Substitutions in a minibinder against a Cytophagales RNA methyltransferase

The target is an RNA methyltransferase from Cytophagales.

Target sequence: MLTNKQIKLINSLHSKKGRKENDLFLVEGEKSLLELLKSDFTVDFFLLNEVHVSLADQISQQSKAPIYFLDAESIQKLSTLVNNQIGLAVVQQKKFPPFIIQDRYTIVLDGIRDPGNLGTIIRICDWYGFKQLVLSEDCTEFYNPKVIISTMGSFSRIEFTYVDLPTFFKEHPEYKKIGAVLNGENIHHYQFPDKGFIILGNESNGIREEIMESLDERITIPAFGEAESLNVGISTAVIADNLKRFILS

Starting binder: MGVLEEISELIKKVKDPEKKQLYRTMYYVFKGIKDGQLKNREVAVRLLSQIKESAIELGSKKAEKILDKYIKKIKDPEGYEEFLKEIRKE

The two are predicted to dock like this:
């Protein structure tokens, strides 16, 4: 049976503080739970709706973690989501020390604060094979429940680190610092260097001035219409696609 | 009296919310076996064994007795086939 201590634990994981203090996070919903089972994350326990015994069967075939059953109302009360009457898992956070950049290109985020945008970017990283993500310390938390659900399972395949970007860039002088900005070189004619960081900035303010000053290159997705800007998740996808097309050409 | 009917009677009579939740969990696992939603015998044994640990913690001797009986039966492949025939008639 789910204990009062476990209930208090789950509720504490609704906040960033509780997640950090316990080194745990929540994975919610059927899609995310099934993707979690394919990963190397360590699950402390599952909480499932008692009527979804078929899902319990699937989970038990791939995990030894305990499964606790509750009714739909009780699941929803413990959930961070507007609608989750299916289940959740309490999962151990991963750390990646030492964080060693392995790919020729890495996505770097400066001040991404919207959980939906971060989740979309994580999905795009997974889609285009960017296995590592570097975030400034003021970005939204990777293990935020809204981020996790927005990745549609891609959270389980992406390594990440939070860094002071100026310090991180000094540690990687061999990587060109390429900022996605409004006044850069047209991406369609840009000659991508052998190694680089693709830097995307805050939804409202763009890349910080301090970081702008450290850029080696500036690139722009050309506008053919009247829109003032693109969503940062969409911009990430367009840049990733152009980069991969360039490499394969 | 079949296992699902027996558990249903426990649910009707129990006043302790934690024991009631235990009995509902038992009900849905056995019903999942009956309905073919829980197909793996070893998984069924594992889930019922976890529920038995909870029954011990809550002090429900009635739940312990039911779970001991059916865990033993389901562990044996021939007993499992006999159990499936019986529960599908409920």
């Amino acid at each position: 049976m789910l204990t009062n201590k476990q209930i208090k634990l789950i509720n504490s994981l609704h906040s960033k503080k509780g997640r950090k203090e316990n080194d745990l996070f929540l994975v919610e919903g059927e899609k995310s739970l099934l993707e979690l089972l394919k990963s190397d994350f360590t699950v402390d326990f599952f909480l499932l709706n008692e009527v979804h015994v078929s899902l319990a069967d699937q989970i038990s075939q791939q995990s030894k973690a305990p499964i606790y059953f509750l009714d739909a109302e009780s699941i929803q009360k413990l959930s961070t989501l507007v609608n989750n009457q299916i289940g959740l898992a309490v999962v151990q956070q991963k750390k990646f020390p030492p964080f060693i950049i392995q790919d020729r290109y890495t996505i770097v985020l400066d001040g991404i604060r919207d959980p939906g945008n971060l989740g979309t970017i994580i999905r795009i990283c997974d889609w285009y094979g960017f296995k590592q993500l570097v975030l400034s310390e003021d970005c939204t938390e990777f293990y935020n429940p809204k981020v996790i659900i927005s990745t549609m399972g891609s959270f389980s395949r992406i390594e990440f680190t939070y860094v002071d970007l100026p310090t991180f860039f000094k540690e990687h002088p061999e990587y060109k610092k390429i900022g996605a900005v409004l006044n850069g070189e047209n991406i369609h004619h840009y000659q991508f260097p052998d190694k680089g960081f693709i830097i995307l900035g805050n939804e409202s303010n763009g890349i910080r001035e301090e970081i702008m000053e450290s850029l080696d290159e500036r690139i722009t997705i050309p506008a053919f219409g009247e829109a003032e800007s693109l969503n940062v998740g969409i911009s990430t996808a367009v840049i990733a696609d152009n980069l991969k097309r360039f490499i394969l050409s | 009296m079949g296992v699902l009917e027996e558990i249903s009677e426990l649910i009707k009579k129990v006043k302790d919310p934690e024991k009631k939740q235990l009995y509902r969990t038992m009900y849905y696992v056995f019903k999942g076996i009956k309905d073919g939603q829980l197909k793996n015998r070893e998984v069924a044994v594992r889930l019922l064994s976890q529920i038995k640990e909870s029954a011990i913690e809550l002090g429900s001797k009635k739940a312990e007795k039911i779970l001991d009986k059916y865990i033993k039966k389901i562990k044996d492949p021939e007993g499992y086939e006999e159990f499936l025939k019986e529960i599908r008639k409920e």

Every structure and binding outcome here is computed, not measured.

1. Does L22K with Q37E damage the starting binder's interface with the target? Result: Yes, predicted binding suffers greatly. Binder L22 has no steady target contact, and loop residue Q37 only grazes target V53, S54 and D57. The variant has no reliable pose, and these sparse contacts do not explain the loss or show which substitution causes it.

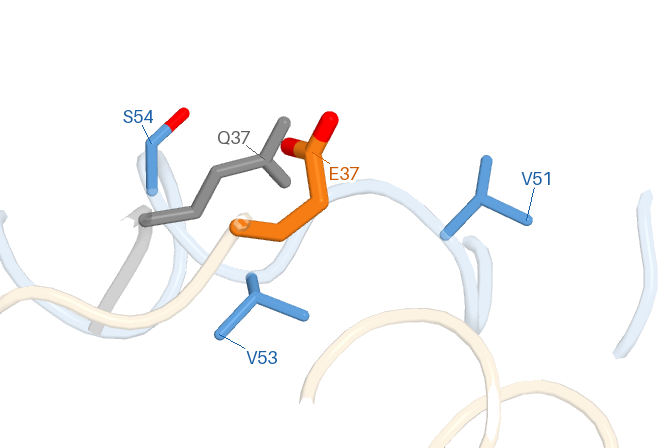
Q37E near target V51, V53 and S54, with the old side chain gray, the new one orange and target residues blue. Throughout, dashed lines are the polar contacts of just the one model drawn; the description keeps to bonds found in a majority of the models.

2. How does R46M fare against the incumbent, the best design so far? Result: It is predicted to fare worse. Binder R46, in helix 3, hydrogen-bonds to the backbone of target S60, S63, K64 and A65. Methionine's side chain cannot donate those bonds, which may be why the variant cannot be placed with confidence.

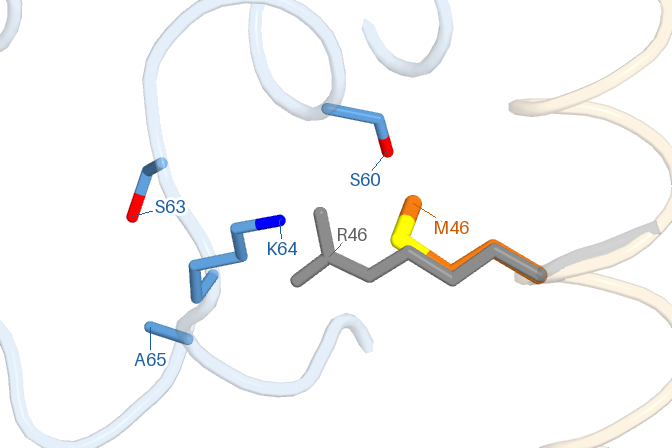
R46M laid onto the earlier pose, with target S60, S63, K64 and A65.

3. True or false: R24Y strengthens binding? Result: False; modelled binding weakens. Binder R24, in helix 2, lies against target E50 and forms a salt bridge with it. The variant's pose is uncertain, plausibly because tyrosine lacks the complementary positive charge.

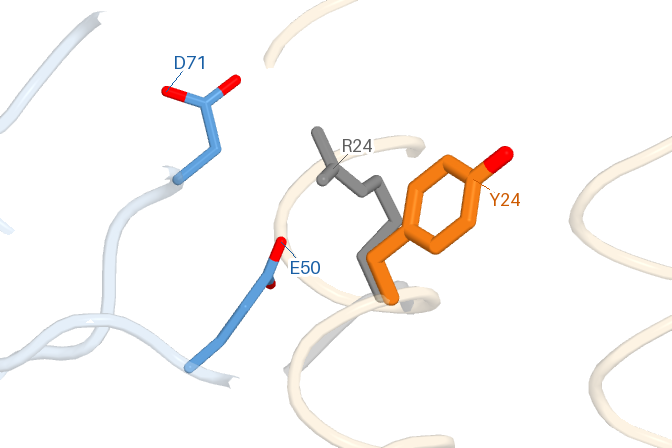
R24Y with target E50 and D71.

4. Is the L47N variant going to bind worse? Result: Yes, far worse by prediction. Binder L47, in helix 3, rests against target F69. Polar asparagine probably makes a poor partner for that aromatic ring, and no dependable pose emerges.

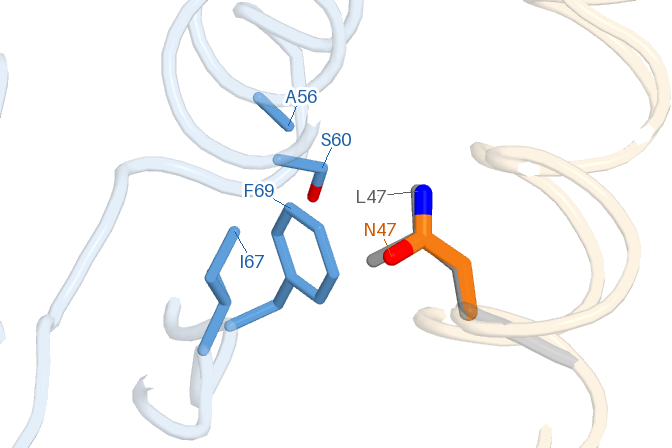
L47N laid onto the earlier pose, with target A56, S60, I67 and F69.

5. Should I prioritize T25P when choosing binders to make? Result: Yes; predicted binding rises, and this variant becomes the incumbent. Both threonine and proline at this helix 2 position contact target F69, while binder R46 gains a hydrogen bond to target S60. Proline often disrupts helices, but here its compact, nonpolar ring may fit well against F69.

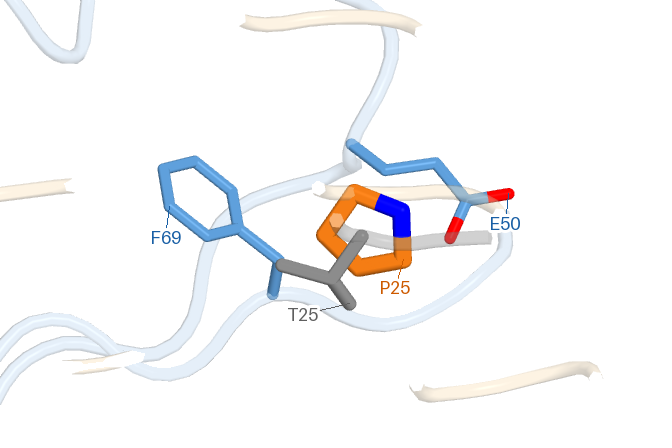
T25P with target E50 and F69.

6. Does the variant with L38R and V43K retain less affinity than the incumbent? Result: Yes, it is expected to retain far less. Binder loop residue L38 contacts target V53, and binder V43, in helix 3, meets target D57 and S60. Long, charged replacements may spoil this packing, but the pose is unresolved and their effects cannot be separated.

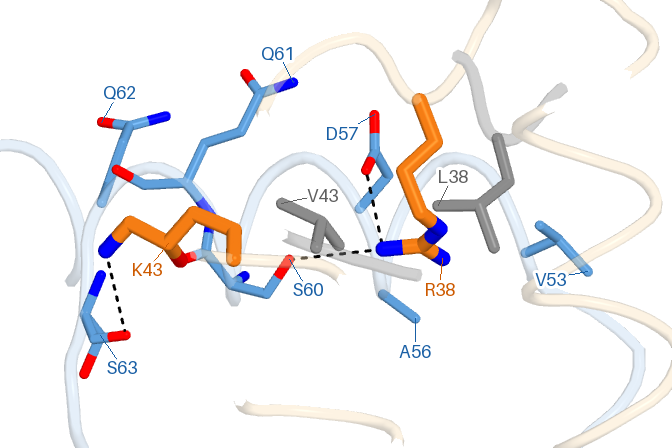
L38R and V43K with target V53, D57, S60 and Q61.

7. Can you tell me whether S54N damages the interface? Result: Yes, computed binding suffers. At this binder position in helix 3, serine and asparagine both touch target M1 and hydrogen-bond to its backbone. A like-charge approach between binder R46 and target K64 disappears, which ought to help, so the contacts do not explain the decline.

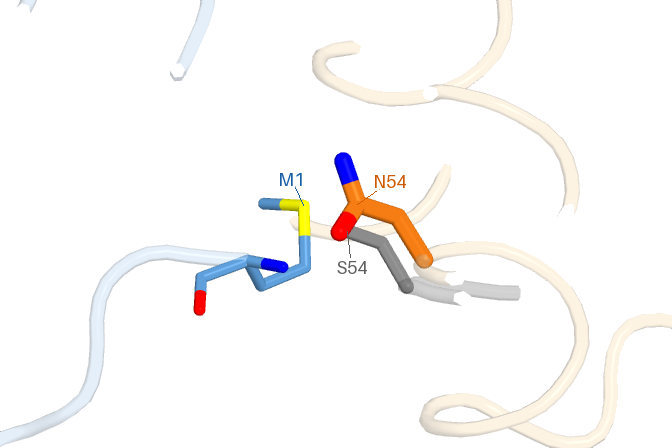
Binder S54N with target M1.

8. How does Q37E fare against the incumbent? Result: It is predicted to fare better, and is kept alongside T25P. Glutamate, like glutamine, only brushes target V53, S54 and D57, but the backbone of binder K39 gains a hydrogen bond to D57. The loop may settle more favorably. This suggests that variant 1 suffers from L22K or the pairing, though it also lacks T25P.

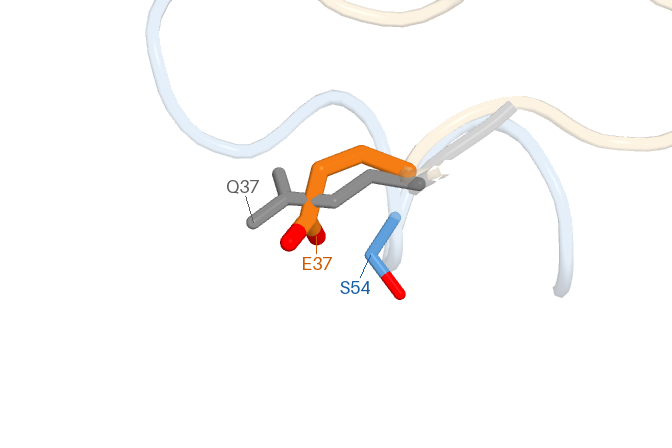
Q37E with target S54.

9. True or false: Y28T strengthens binding? Result: False; predicted binding gets much weaker. Binder Y28, in helix 2, lies against target E50 and V51. Threonine is probably too short to cover the same surface, and the variant finds no convincing placement.

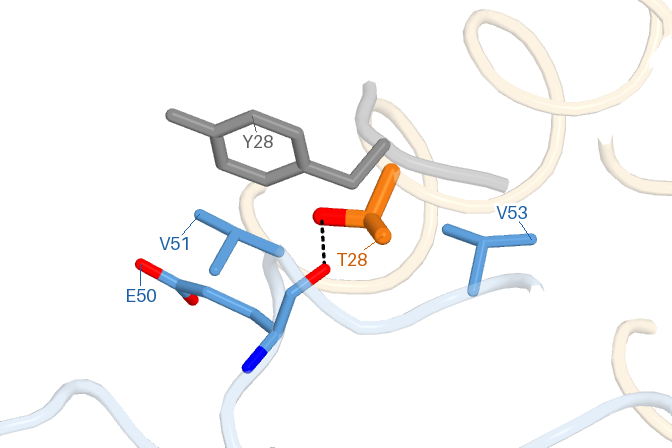
Y28T with target E50, V51 and V53.

10. Will the variant with V29H and L47D bind worse? Result: Yes, it is modelled as far worse. Binder V29, in helix 2, skims target V53, while binder L47 contacts target F69. The new pose is unreliable. A charge beside F69 is a plausible cause, but histidine may contribute too.

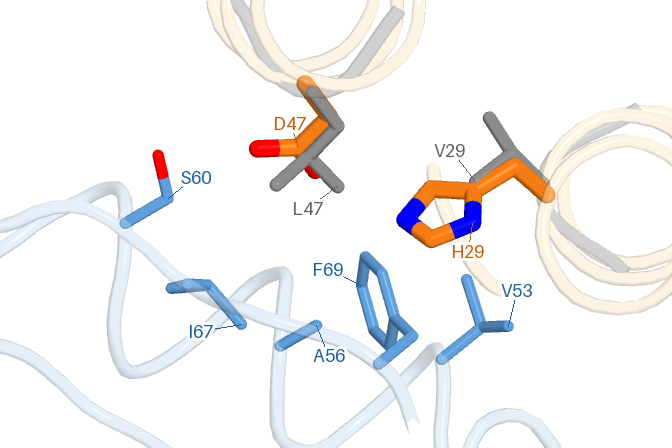
V29H and L47D laid onto the earlier pose, with target V53, I67 and F69.

11. Should I prioritize V29L with D68E? Result: Yes; predicted binding rises sharply, and both substitutions join the incumbent. Where binder V29 hardly reaches target V53, L29 packs against target F69. Binder E37 also gains contact with target S54, and binder L38 with target D57. Binder position 68, in helix 4, has no steady target contact before or after. Better nonpolar packing by leucine is thus the likelier explanation, although neither substitution is tested alone.

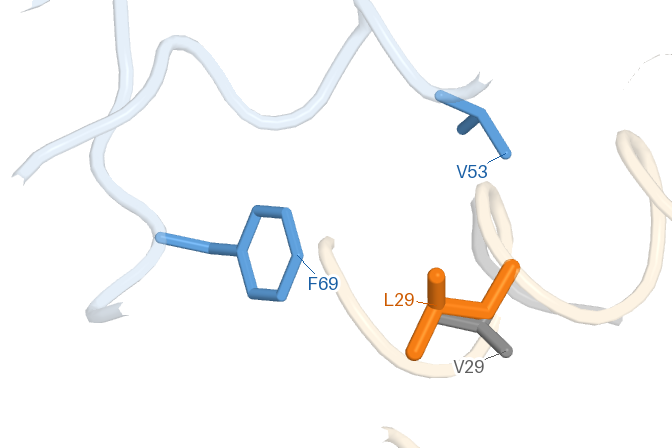
V29L with target V53 and F69.

12. Does the L47D variant retain less affinity than the incumbent? Result: Yes, its computed affinity is far lower. Binder L47 now contacts target I67 and F69, and aspartate alone is enough to leave the pose in doubt. Burying a carboxylate against these nonpolar residues probably costs hydration without providing a partner.

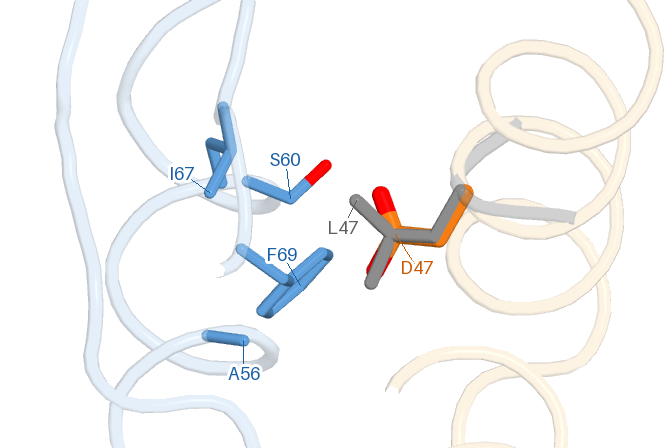
L47D laid onto the earlier pose, with target A56, S60, I67 and F69.

13. Does P25L damage the interface? Result: Yes, modelled binding suffers badly. Leucine still meets target F69, but binder Q21, R24 and L29 lose their packing against target M1, E50 and F69, respectively. The larger side chain may push its helix 2 neighbors out of place.

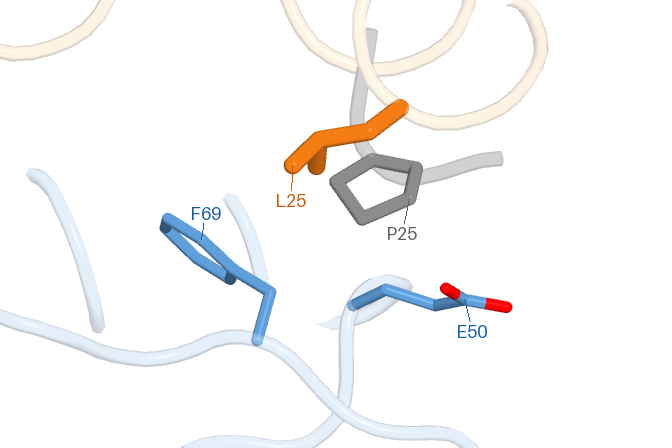
P25L with target E50 and F69.

14. Could you describe how L29R fares against the incumbent? Result: It is predicted to fare far worse. Binder L29 sits against target F69, whereas the arginine variant has no trustworthy pose. A long, charged side chain seems ill suited to this nonpolar patch.

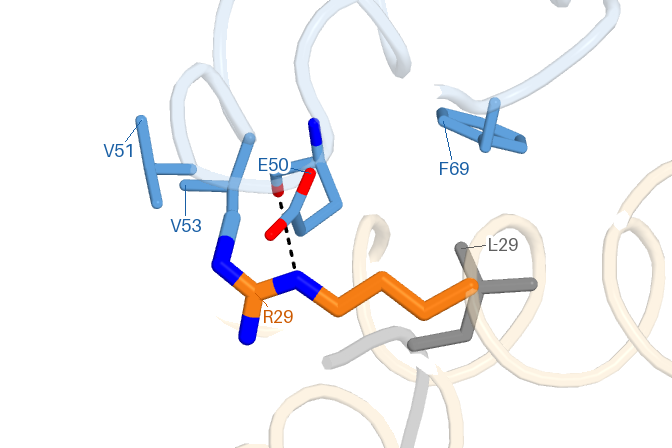
L29R with target E50, V51, V53 and F69.

15. True or false: Q21E with P25L strengthens binding? Result: False; binding is expected to weaken. In the incumbent's helix 2, Q21 contacts target M1 and L70, and P25 contacts target F69. The variant adopts a different pose, with E21 hydrogen-bonding to target S150 and L25 against target W127. The pair may disfavor the original fit, but the share due to Q21E is unknown.

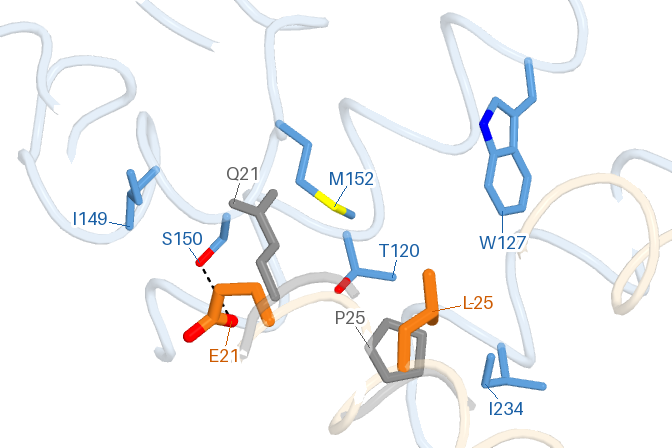
Q21E and P25L, the old binder laid onto the new pose, with target W127, I149, S150 and M152.

16. Is the L38D variant going to bind worse? Result: Yes, predicted binding is far worse. Binder L38 nestles against target V53 and D57, while the variant cannot be placed reliably. Aspartate probably gives up nonpolar contact with V53 and repels D57.

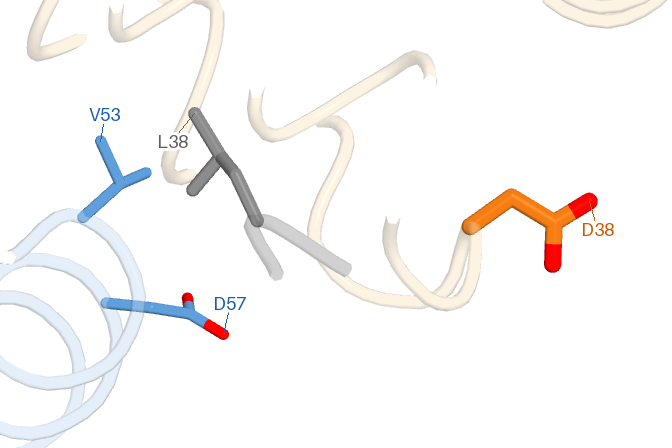
L38D laid onto the earlier pose, with target V53 and D57.

17. Should I prioritize L29Y? Result: No; computed binding falls steeply. Tyrosine contacts target V53 instead of F69. Binder L47 gains contact with target A56 and S60, but binder E37 and V43 lose their packing against target S54 and S60, respectively, and binder K39 loses its hydrogen bond to target D57. The bulky ring appears to shift the surrounding interface.

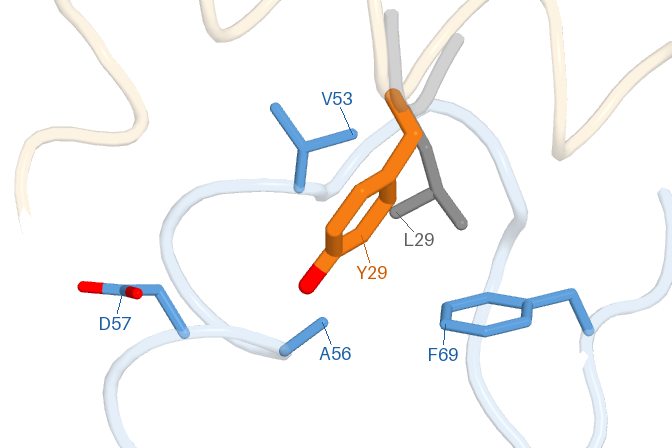
L29Y with target V53, A56, D57 and F69.

Which design is best overall? Variant 11, carrying T25P, V29L, Q37E and D68E, has a confidently modelled interface and is predicted to bind far better than the starting binder.

Final binder: MGVLEEISELIKKVKDPEKKQLYRPMYYLFKGIKDGELKNREVAVRLLSQIKESAIELGSKKAEKILEKYIKKIKDPEGYEEFLKEIRKE

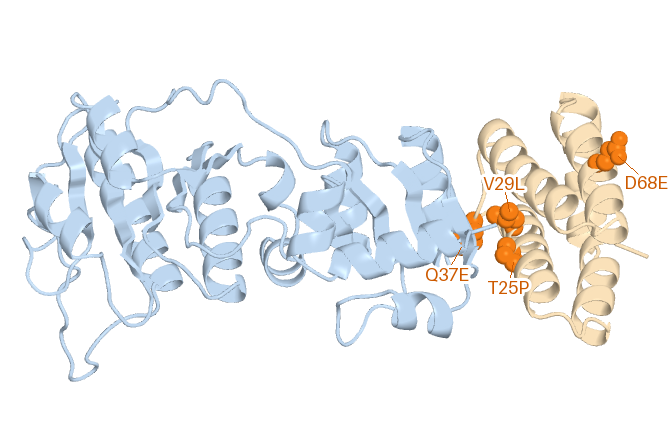
The whole final complex, with the target pale blue, the binder pale orange and side chains that differ from the start as orange spheres.

What does this target want from a binder? The predictions favor a close-fitting nonpolar cluster around target F69, built from binder P25, L29 and L47, with L47 also reaching target I67. Size appears to matter as well as hydrophobicity: compact proline suits position 25, and leucine suits position 29. Beside this cluster, they favor an aromatic Y28 against target E50 and V51, and a nonpolar L38 against target V53 and D57.

The favored polar contacts come from binder R24, which forms salt bridges with target E50 and D71, and binder R46, which hydrogen-bonds to target S60. A small serine is preferred at binder position 54, beside target M1, as is glutamate at loop position 37. Binder Q21, V43 and Q50 also meet the target, but no variant isolates their contributions.

The predictions argue against polar or charged residues at binder position 47, arginine or tyrosine at 29, leucine at 25, a short side chain at 28, an acid at 38, and giving up the arginine at 24 or 46.